# Nanobody variants against the molybdopterin synthase sulfur carrier subunit

The target was the molybdopterin synthase sulfur carrier subunit from the TACK group.

Target sequence: MKILVEVYGVLREIMGWKKMTYKVEDGLTVASLLDLILEEYPKARDVILEGGAVKDYVKVLIDGRDFRFIEGLKTKLRDGSVVSIFPPAGGG

Starting nanobody, numbered sequentially rather than by an antibody scheme: QLQLVESGGGLVQAGGSMRLSCAASGSIAGRAMGWHRQAPGKQRELVAAIAFLETFYDDSVKGRFTISRDNTKNTVYLQMNSLKVEDTAVYYCARVSVRDPRALYWGQGTQVTVSS

Structure prediction before any mutation:
């Protein structure tokens, strides 16, 4: 299936793109998608994660909805899902 | 590449428990890690993996084995409970890829023998 990943703020500089289509296995979770991204872009790890969890001030939207209000990291993605990742505001 | 040294293997009775340890020569905090095993006459297979947010288990070990890590000690663990004779194998600690869980590199291995 195809997932559109949109990144914002400092993540655009780290990744070198604003939008990227990921071709992934059907039924991929948000956690698995993030693990793929964080393996490819090591500098994004400290932006997104703290202690093995997504930072409280990081937003991950699934088709405009905050993943925490769906099933969190266990939220299953669908073909054509749009995943938007917003880093914490501020200088770090 | 990290040097990976497995320990904790040996002989155990069926139904018993054993914990394997993997000492890494450097930081594992930014790395997906895993355990593979190879039984006599079989291909090496992934047993468990631990990424940044998720863990993964082969169906044959789910509910019996637990992978964990201590990033402050650069150590990966495999807790093996309710061991079966078919769990007999050489167990390898490995650096793995999230995209493809086959090992990028692995240690020398530790023998686990489960007797009935």
């Amino acid at each position: 299936m195809k997932i559109l990943v949109e990144v914002y703020g400092v993540l655009r500089e780290i990744m070198g793109w604003k939008k990227m289509t990921y071709k992934v296995e059907d039924g991929l979770t948000v956690a698995s998608l993030l693990d793929l991204i964080l393996e490819e872009y090591p500098k994004a790890r400290d932006v997104i994660l703290e202690g093995g969890a997504v930072k409280d001030y990081v937003k991950v939207l699934i088709d405009g909805r905050d993943f925490r209000f769906i099933e969190g990291l266990k939220t299953k993605l669908r073909d054509g899902s749009v995943v938007s990742i917003f880093p914490p505001a501020g200088g770090g | 590449q990290l040097q990976l040294v497995e320990s904790g293997g040996g002989l155990v009775q069926a139904g018993g428990s054993m914990r394997l340890s993997c000492a890494a020569s450097g930081s594992i905090a930014g790395r997906a890690m895993g355990w593979h095993r190879q039984a006599p006459g079989k291909q090496r297979e992934l047993v468990a993996a631990i990424a940044f947010l998720e863990t993964f288990y082969d169906d044959s070990v789910k509910g019996r084995f637990t992978i964990s890590r201590d990033n402050t000690k650069n150590t990966v663990y495999l807790q093996m409970n309710s061991l079966k004779v078919e769990d007999t194998a050489v167990y390898y600690c490995a650096r793995v890829s999230v995209r493809d869980p086959r090992a990028l590199y692995w240690g020398q291995g530790t023998q686990v023998t489960v007797s009935s």

All structures and binding outcomes here were predicted by computation, not measured.

## Round 1: S97→F

S97→F was examined first, and predicted binding was diminished relative to the parent, the best design so far. In the binder's CDR3 loop, S97 had only grazed target E39. The variant could not be placed reliably on the target, leaving the cause unclear.

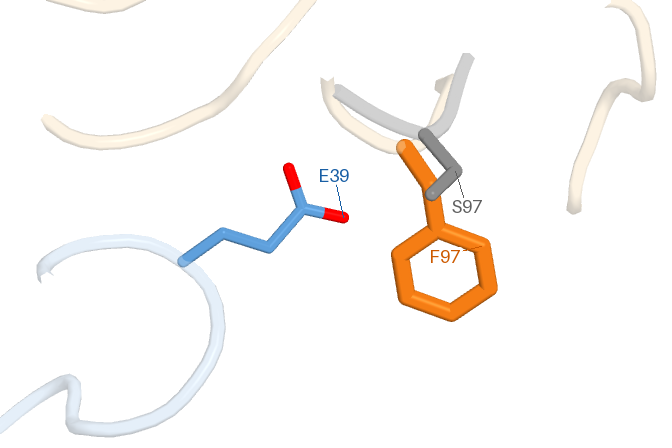
S97→F near target E39, with the old side chain gray, the new one orange and target residues blue. In every panel, a dashed line is a polar contact in that particular model; only those that persist from model to model count as bonds in the text.

## Round 2: E54→Y

E54→Y was strongly unfavorable for predicted binding. In CDR2, E54 had rested against target A31 and hydrogen-bonded to T29, S32 and, through its backbone, D35. The variant had no dependable pose; a bulky ring may not fit so close to this target helix.

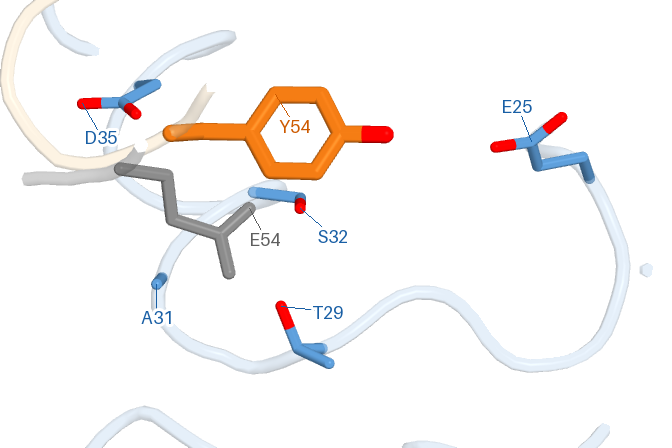
E54→Y with target E25, T29, A31, S32 and D35.

## Round 3: L53→K

The L53→K variant was predicted to bind far less strongly than the parent. Binder L53 had nestled among target A31, L34, L49 and L73. No reliable arrangement emerged for lysine, probably because burying a charge in this hydrophobic pocket is costly.

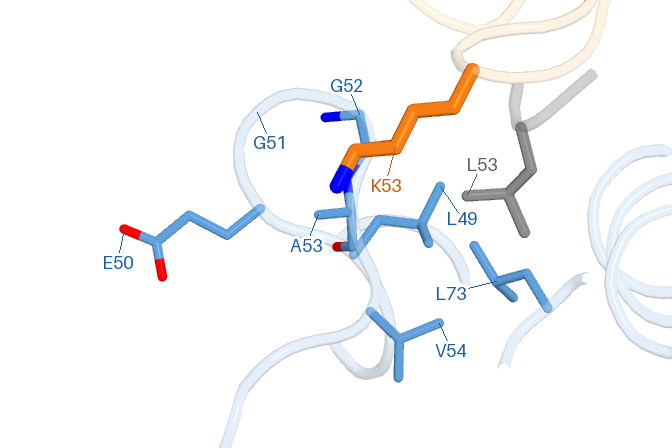
L53→K laid onto the parent's pose, with target residues including L49, G52, A53 and L73.

## Round 4: F52→D

When F52→D was examined, modelled binding was greatly diminished. Binder F52 had lain across target D35, L38, E39 and R45. The variant's placement was uncertain, but aspartate would plausibly lose that broad surface while bringing negative charge toward two acidic residues.

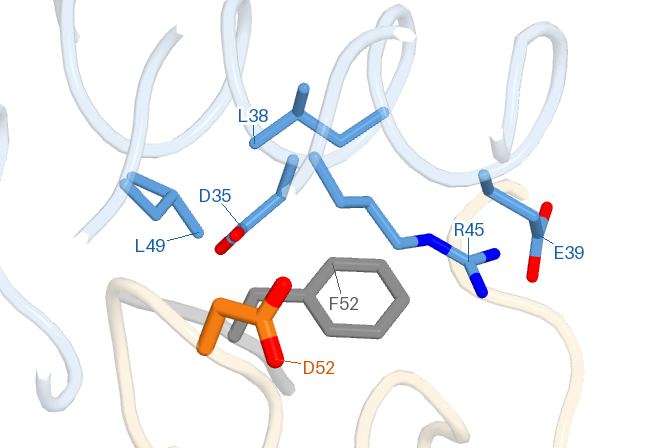
F52→D laid onto the parent's pose, with target D35, L38, E39, R45 and L49.

## Round 5: V98→G

V98→G was highly unfavorable for computed binding. Binder V98 had pressed against target D35, L36 and E39, with a backbone hydrogen bond to E39. No trustworthy pose resulted; removing the side chain probably sacrificed packing and may have loosened CDR3.

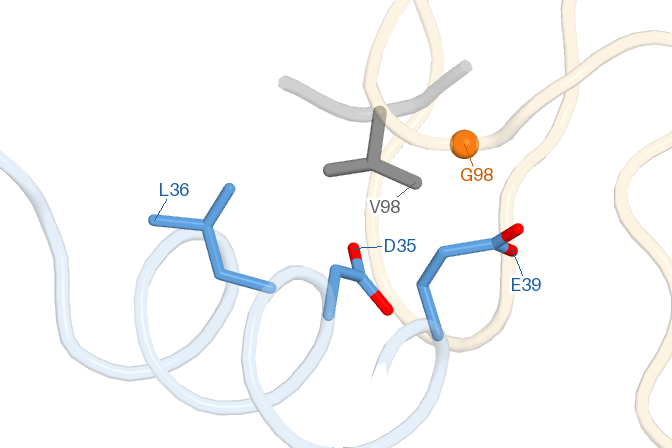
V98→G with target D35, L36 and E39.

## Round 6: E54→T

The E54→T variant was predicted to bind far more strongly, and it became the parent. Glutamate had held a negative charge near target D35. Threonine gave up the hydrogen bonds to target T29 and S32, but kept the A31 contact and the backbone bond to D35, and added another hydrogen bond to D35. Replacing repulsion with a small hydrogen-bond donor likely outweighed the losses.

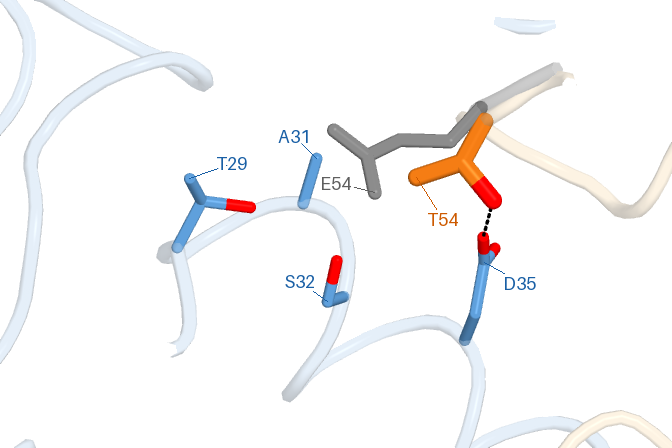
E54→T with target T29, A31, S32 and D35.

## Round 7: T54→E + V98→L + D100→N

Here T54→E + V98→L + D100→N was examined, and predicted binding fell sharply. In the binder, E54 again put like charge beside target D35, L98 lacked valine's contact with target L36, and position 100 made no lasting contact either way. Round 6 suggested that the reversion contributed, though the other mutations were not isolated.

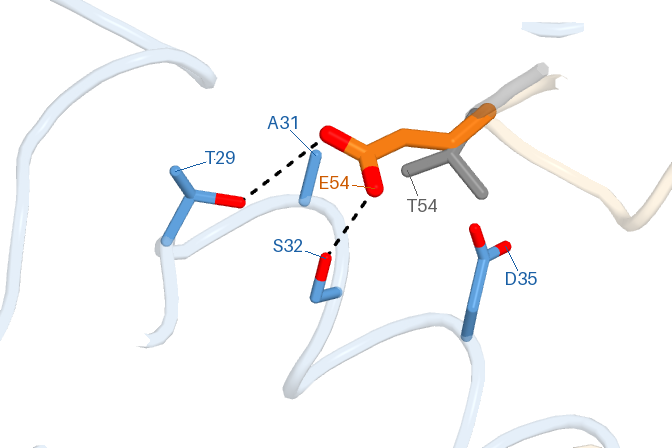
T54→E with target T29, A31, S32 and D35.

## Round 8: S97→R

S97→R was favorable for predicted binding and was carried forward. Serine had hydrogen-bonded to target E39 in this parent, whereas arginine only brushed it. Nearby, however, binder R99 gained a salt bridge to target E25, contact with L28 and a hydrogen bond to S32. The benefit may therefore have been indirect, through a repositioned CDR3.

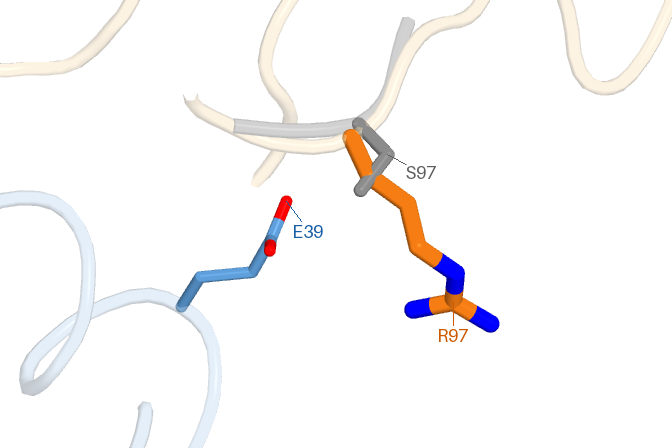
S97→R with target E39.

## Round 9: R99→Y

The R99→Y variant was expected to bind much more weakly than the parent. Tyrosine retained the contacts with target S32 and L36 but lost L28 and the E25 salt bridge. A backbone hydrogen bond gained between binder G30 and target R45 did not compensate. Arginine's reach and charge both seemed useful here.

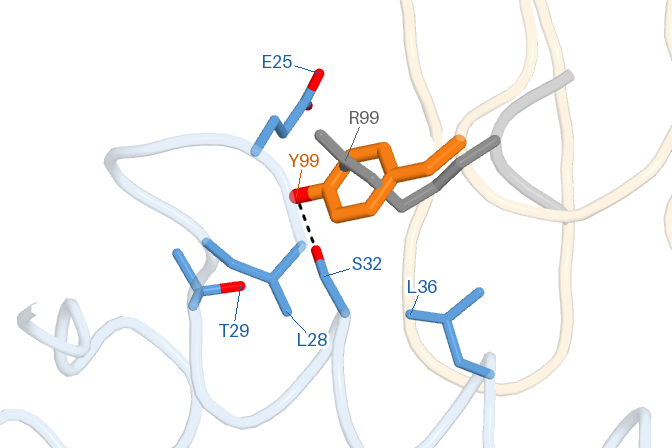
R99→Y with target E25, L28, T29, S32 and L36.

## Round 10: G30→L + A51→E + V98→Y

With G30→L + A51→E + V98→Y, computed binding was greatly diminished. Binder G30 had skimmed target R45, while binder A51 and V98 had both sat against target D35. The variant could not be positioned with confidence. Charge repulsion at 51 and crowding at 98 were plausible, but neither could be singled out.

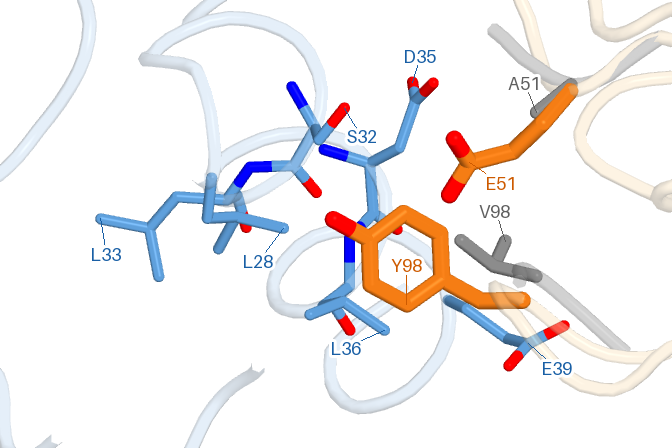
V98→Y + A51→E laid onto the parent's pose, with target residues including S32, D35, L36 and E39.

## Round 11: R31→Y

R31→Y was roughly neutral for predicted binding, and the parent stayed. Neither side chain at this CDR1 position touched the target consistently, which probably explained the tolerance.

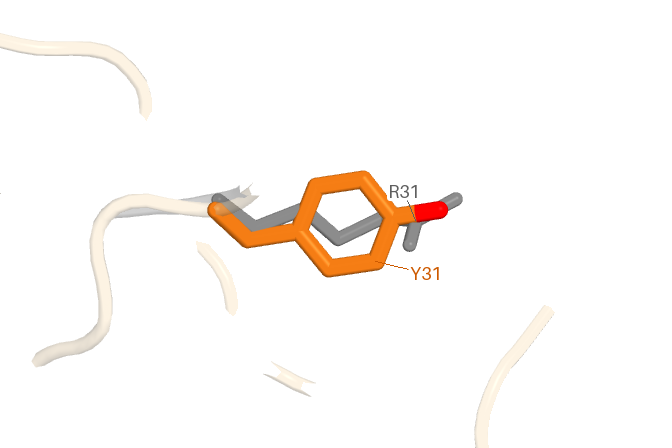
R31→Y, with no target residue close enough to draw.

## Round 12: A51→K

The A51→K variant was modelled as binding far less strongly than the parent. Lysine touched target D35, as alanine had, but formed no salt bridge. Meanwhile, binder R99 lost its links to target E25 and L28 and its hydrogen bond to S32. Despite its complementary charge, the long side chain may have disturbed the overall fit.

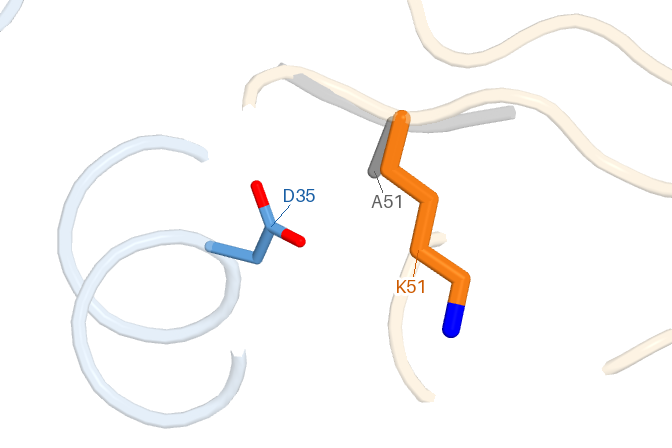
A51→K with target D35.

## Round 13: L53→I

When L53→I was examined, predicted binding was essentially unaffected, and leucine was retained. Isoleucine kept the contacts with target A31, L34 and L49 and the backbone bond to D35, trading contact with L73 for packing against D35. The pocket appeared to accept either hydrophobic shape.

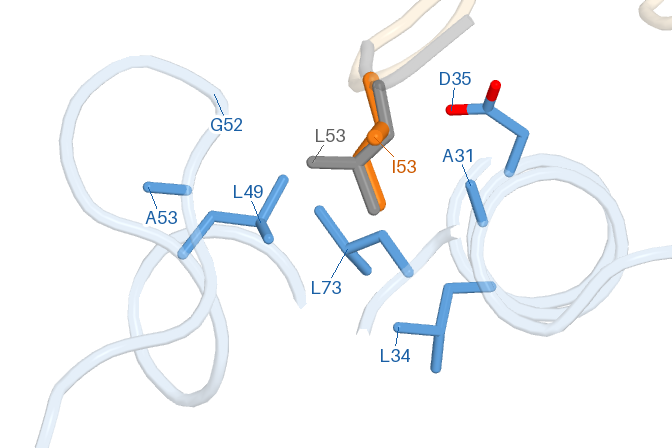
L53→I with target residues including A31, L34, D35, L49 and L73.

## Round 14: F52→N

F52→N was unfavorable for modelled binding. The backbone bond to target D35 survived, but the ring's packing against target D35, L38, E39 and R45 gave way to contact with L49. Other packing shifted too, at binder L53, T54 and R99. As in round 4, a small polar side chain seemed a poor substitute for a broad ring.

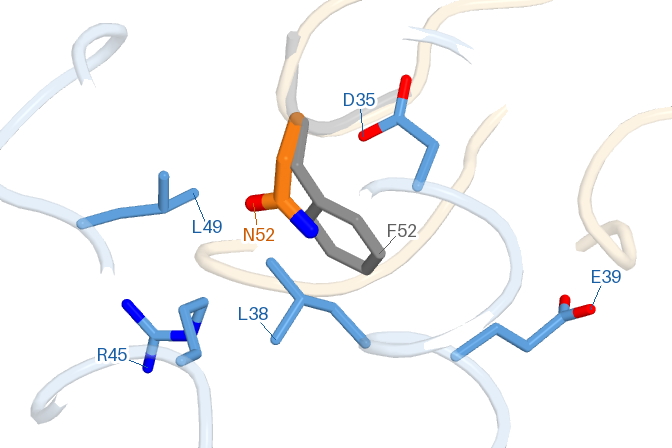
F52→N with target D35, L38, E39, R45 and L49.

## Round 15: G30→D + R31→Y + F56→Y

The G30→D + R31→Y + F56→Y variant was predicted to bind more strongly than the parent, and all three mutations were kept. Where glycine had scarcely reached target R45, binder D30 formed a salt bridge with it and leaned on target P42. Binder positions 31 and 56 made no persistent contact before or after. The salt bridge was the likeliest explanation, since R31→Y alone had been neutral, but G30→D and F56→Y were not tested separately.

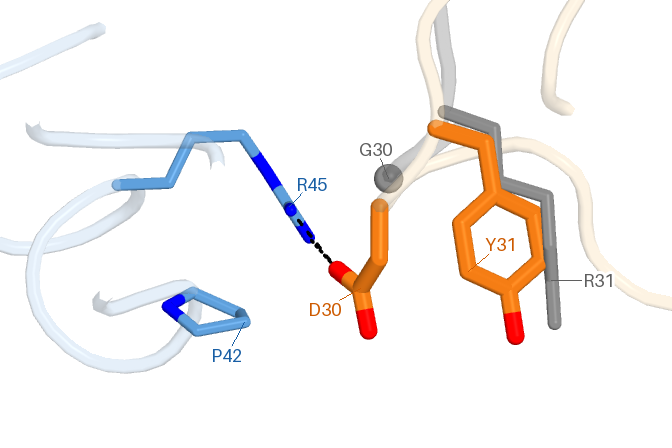
G30→D + R31→Y with target P42 and R45.

## Round 16: V96→T

Here V96→T was examined, and computed binding dropped steeply. Both side chains made only glancing contact with target E39. Yet binder R97 lost its packing against E39, and binder R99 lost target E25 and L28. Valine may have supported the shape of CDR3 in a way that the similarly sized but polar threonine could not.

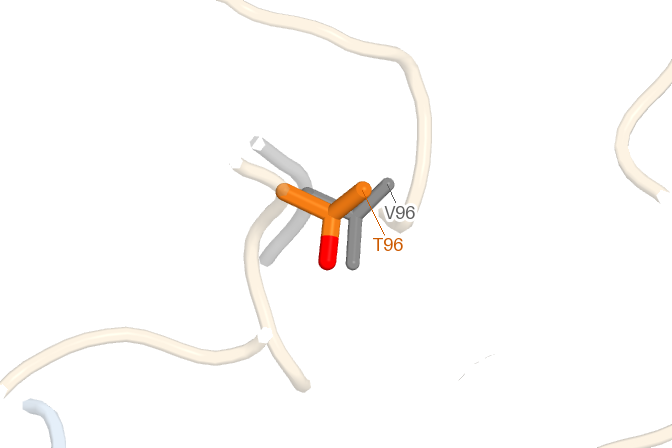
V96→T, with no target residue close enough to draw.

## Round 17: A51→G

A51→G was strongly unfavorable for predicted binding. Alanine had fitted against target D35, which glycine hardly reached. The missing methyl group, extra flexibility in CDR2, or both could have been responsible.

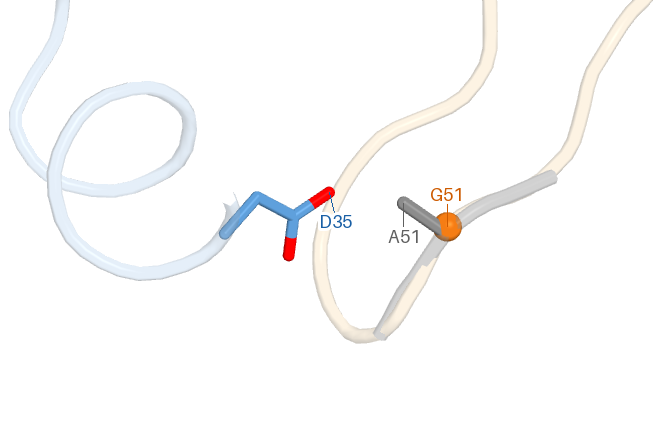
A51→G with target D35.

## The best design and what the predictions favored

The best design came from round 15 and carried G30→D + R31→Y + E54→T + F56→Y + S97→R. It was predicted to bind far better than the start, with a confidently modelled interface.

Final sequence: QLQLVESGGGLVQAGGSMRLSCAASGSIADYAMGWHRQAPGKQRELVAAIAFLTTYYDDSVKGRFTISRDNTKNTVYLQMNSLKVEDTAVYYCARVRVRDPRALYWGQGTQVTVSS

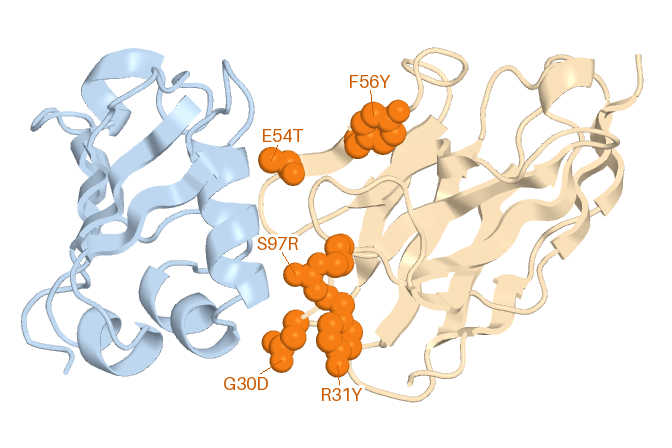
The final complex, with the target pale blue, the binder pale orange and side chains that differ from the start as orange spheres.

The predictions favored a binder whose CDR2 and CDR3 gripped the acidic target helix bearing D35 and E39. In CDR2, that meant a compact alanine at 51, a broad ring at 52, leucine or isoleucine at 53 for the hydrophobic pocket, and a small, neutral hydrogen-bond donor at 54. The backbone of residues 52 to 54 also hydrogen-bonded to target D35.

In CDR3, they favored valine at 98 for packing, valine at 96 apparently for loop support, and arginines at 97 and 99, which in the final model formed salt bridges with target E39 and E25, respectively. In CDR1, aspartate at 30 appeared to suit target R45, while position 31 accepted arginine or tyrosine.

The predictions argued against acidic side chains near target D35, charge in the hydrophobic pocket, glycine at binder positions 51 or 98, a long side chain at 51, added polarity at 52 or 96, and aromatic rings at 54, 97 or 99.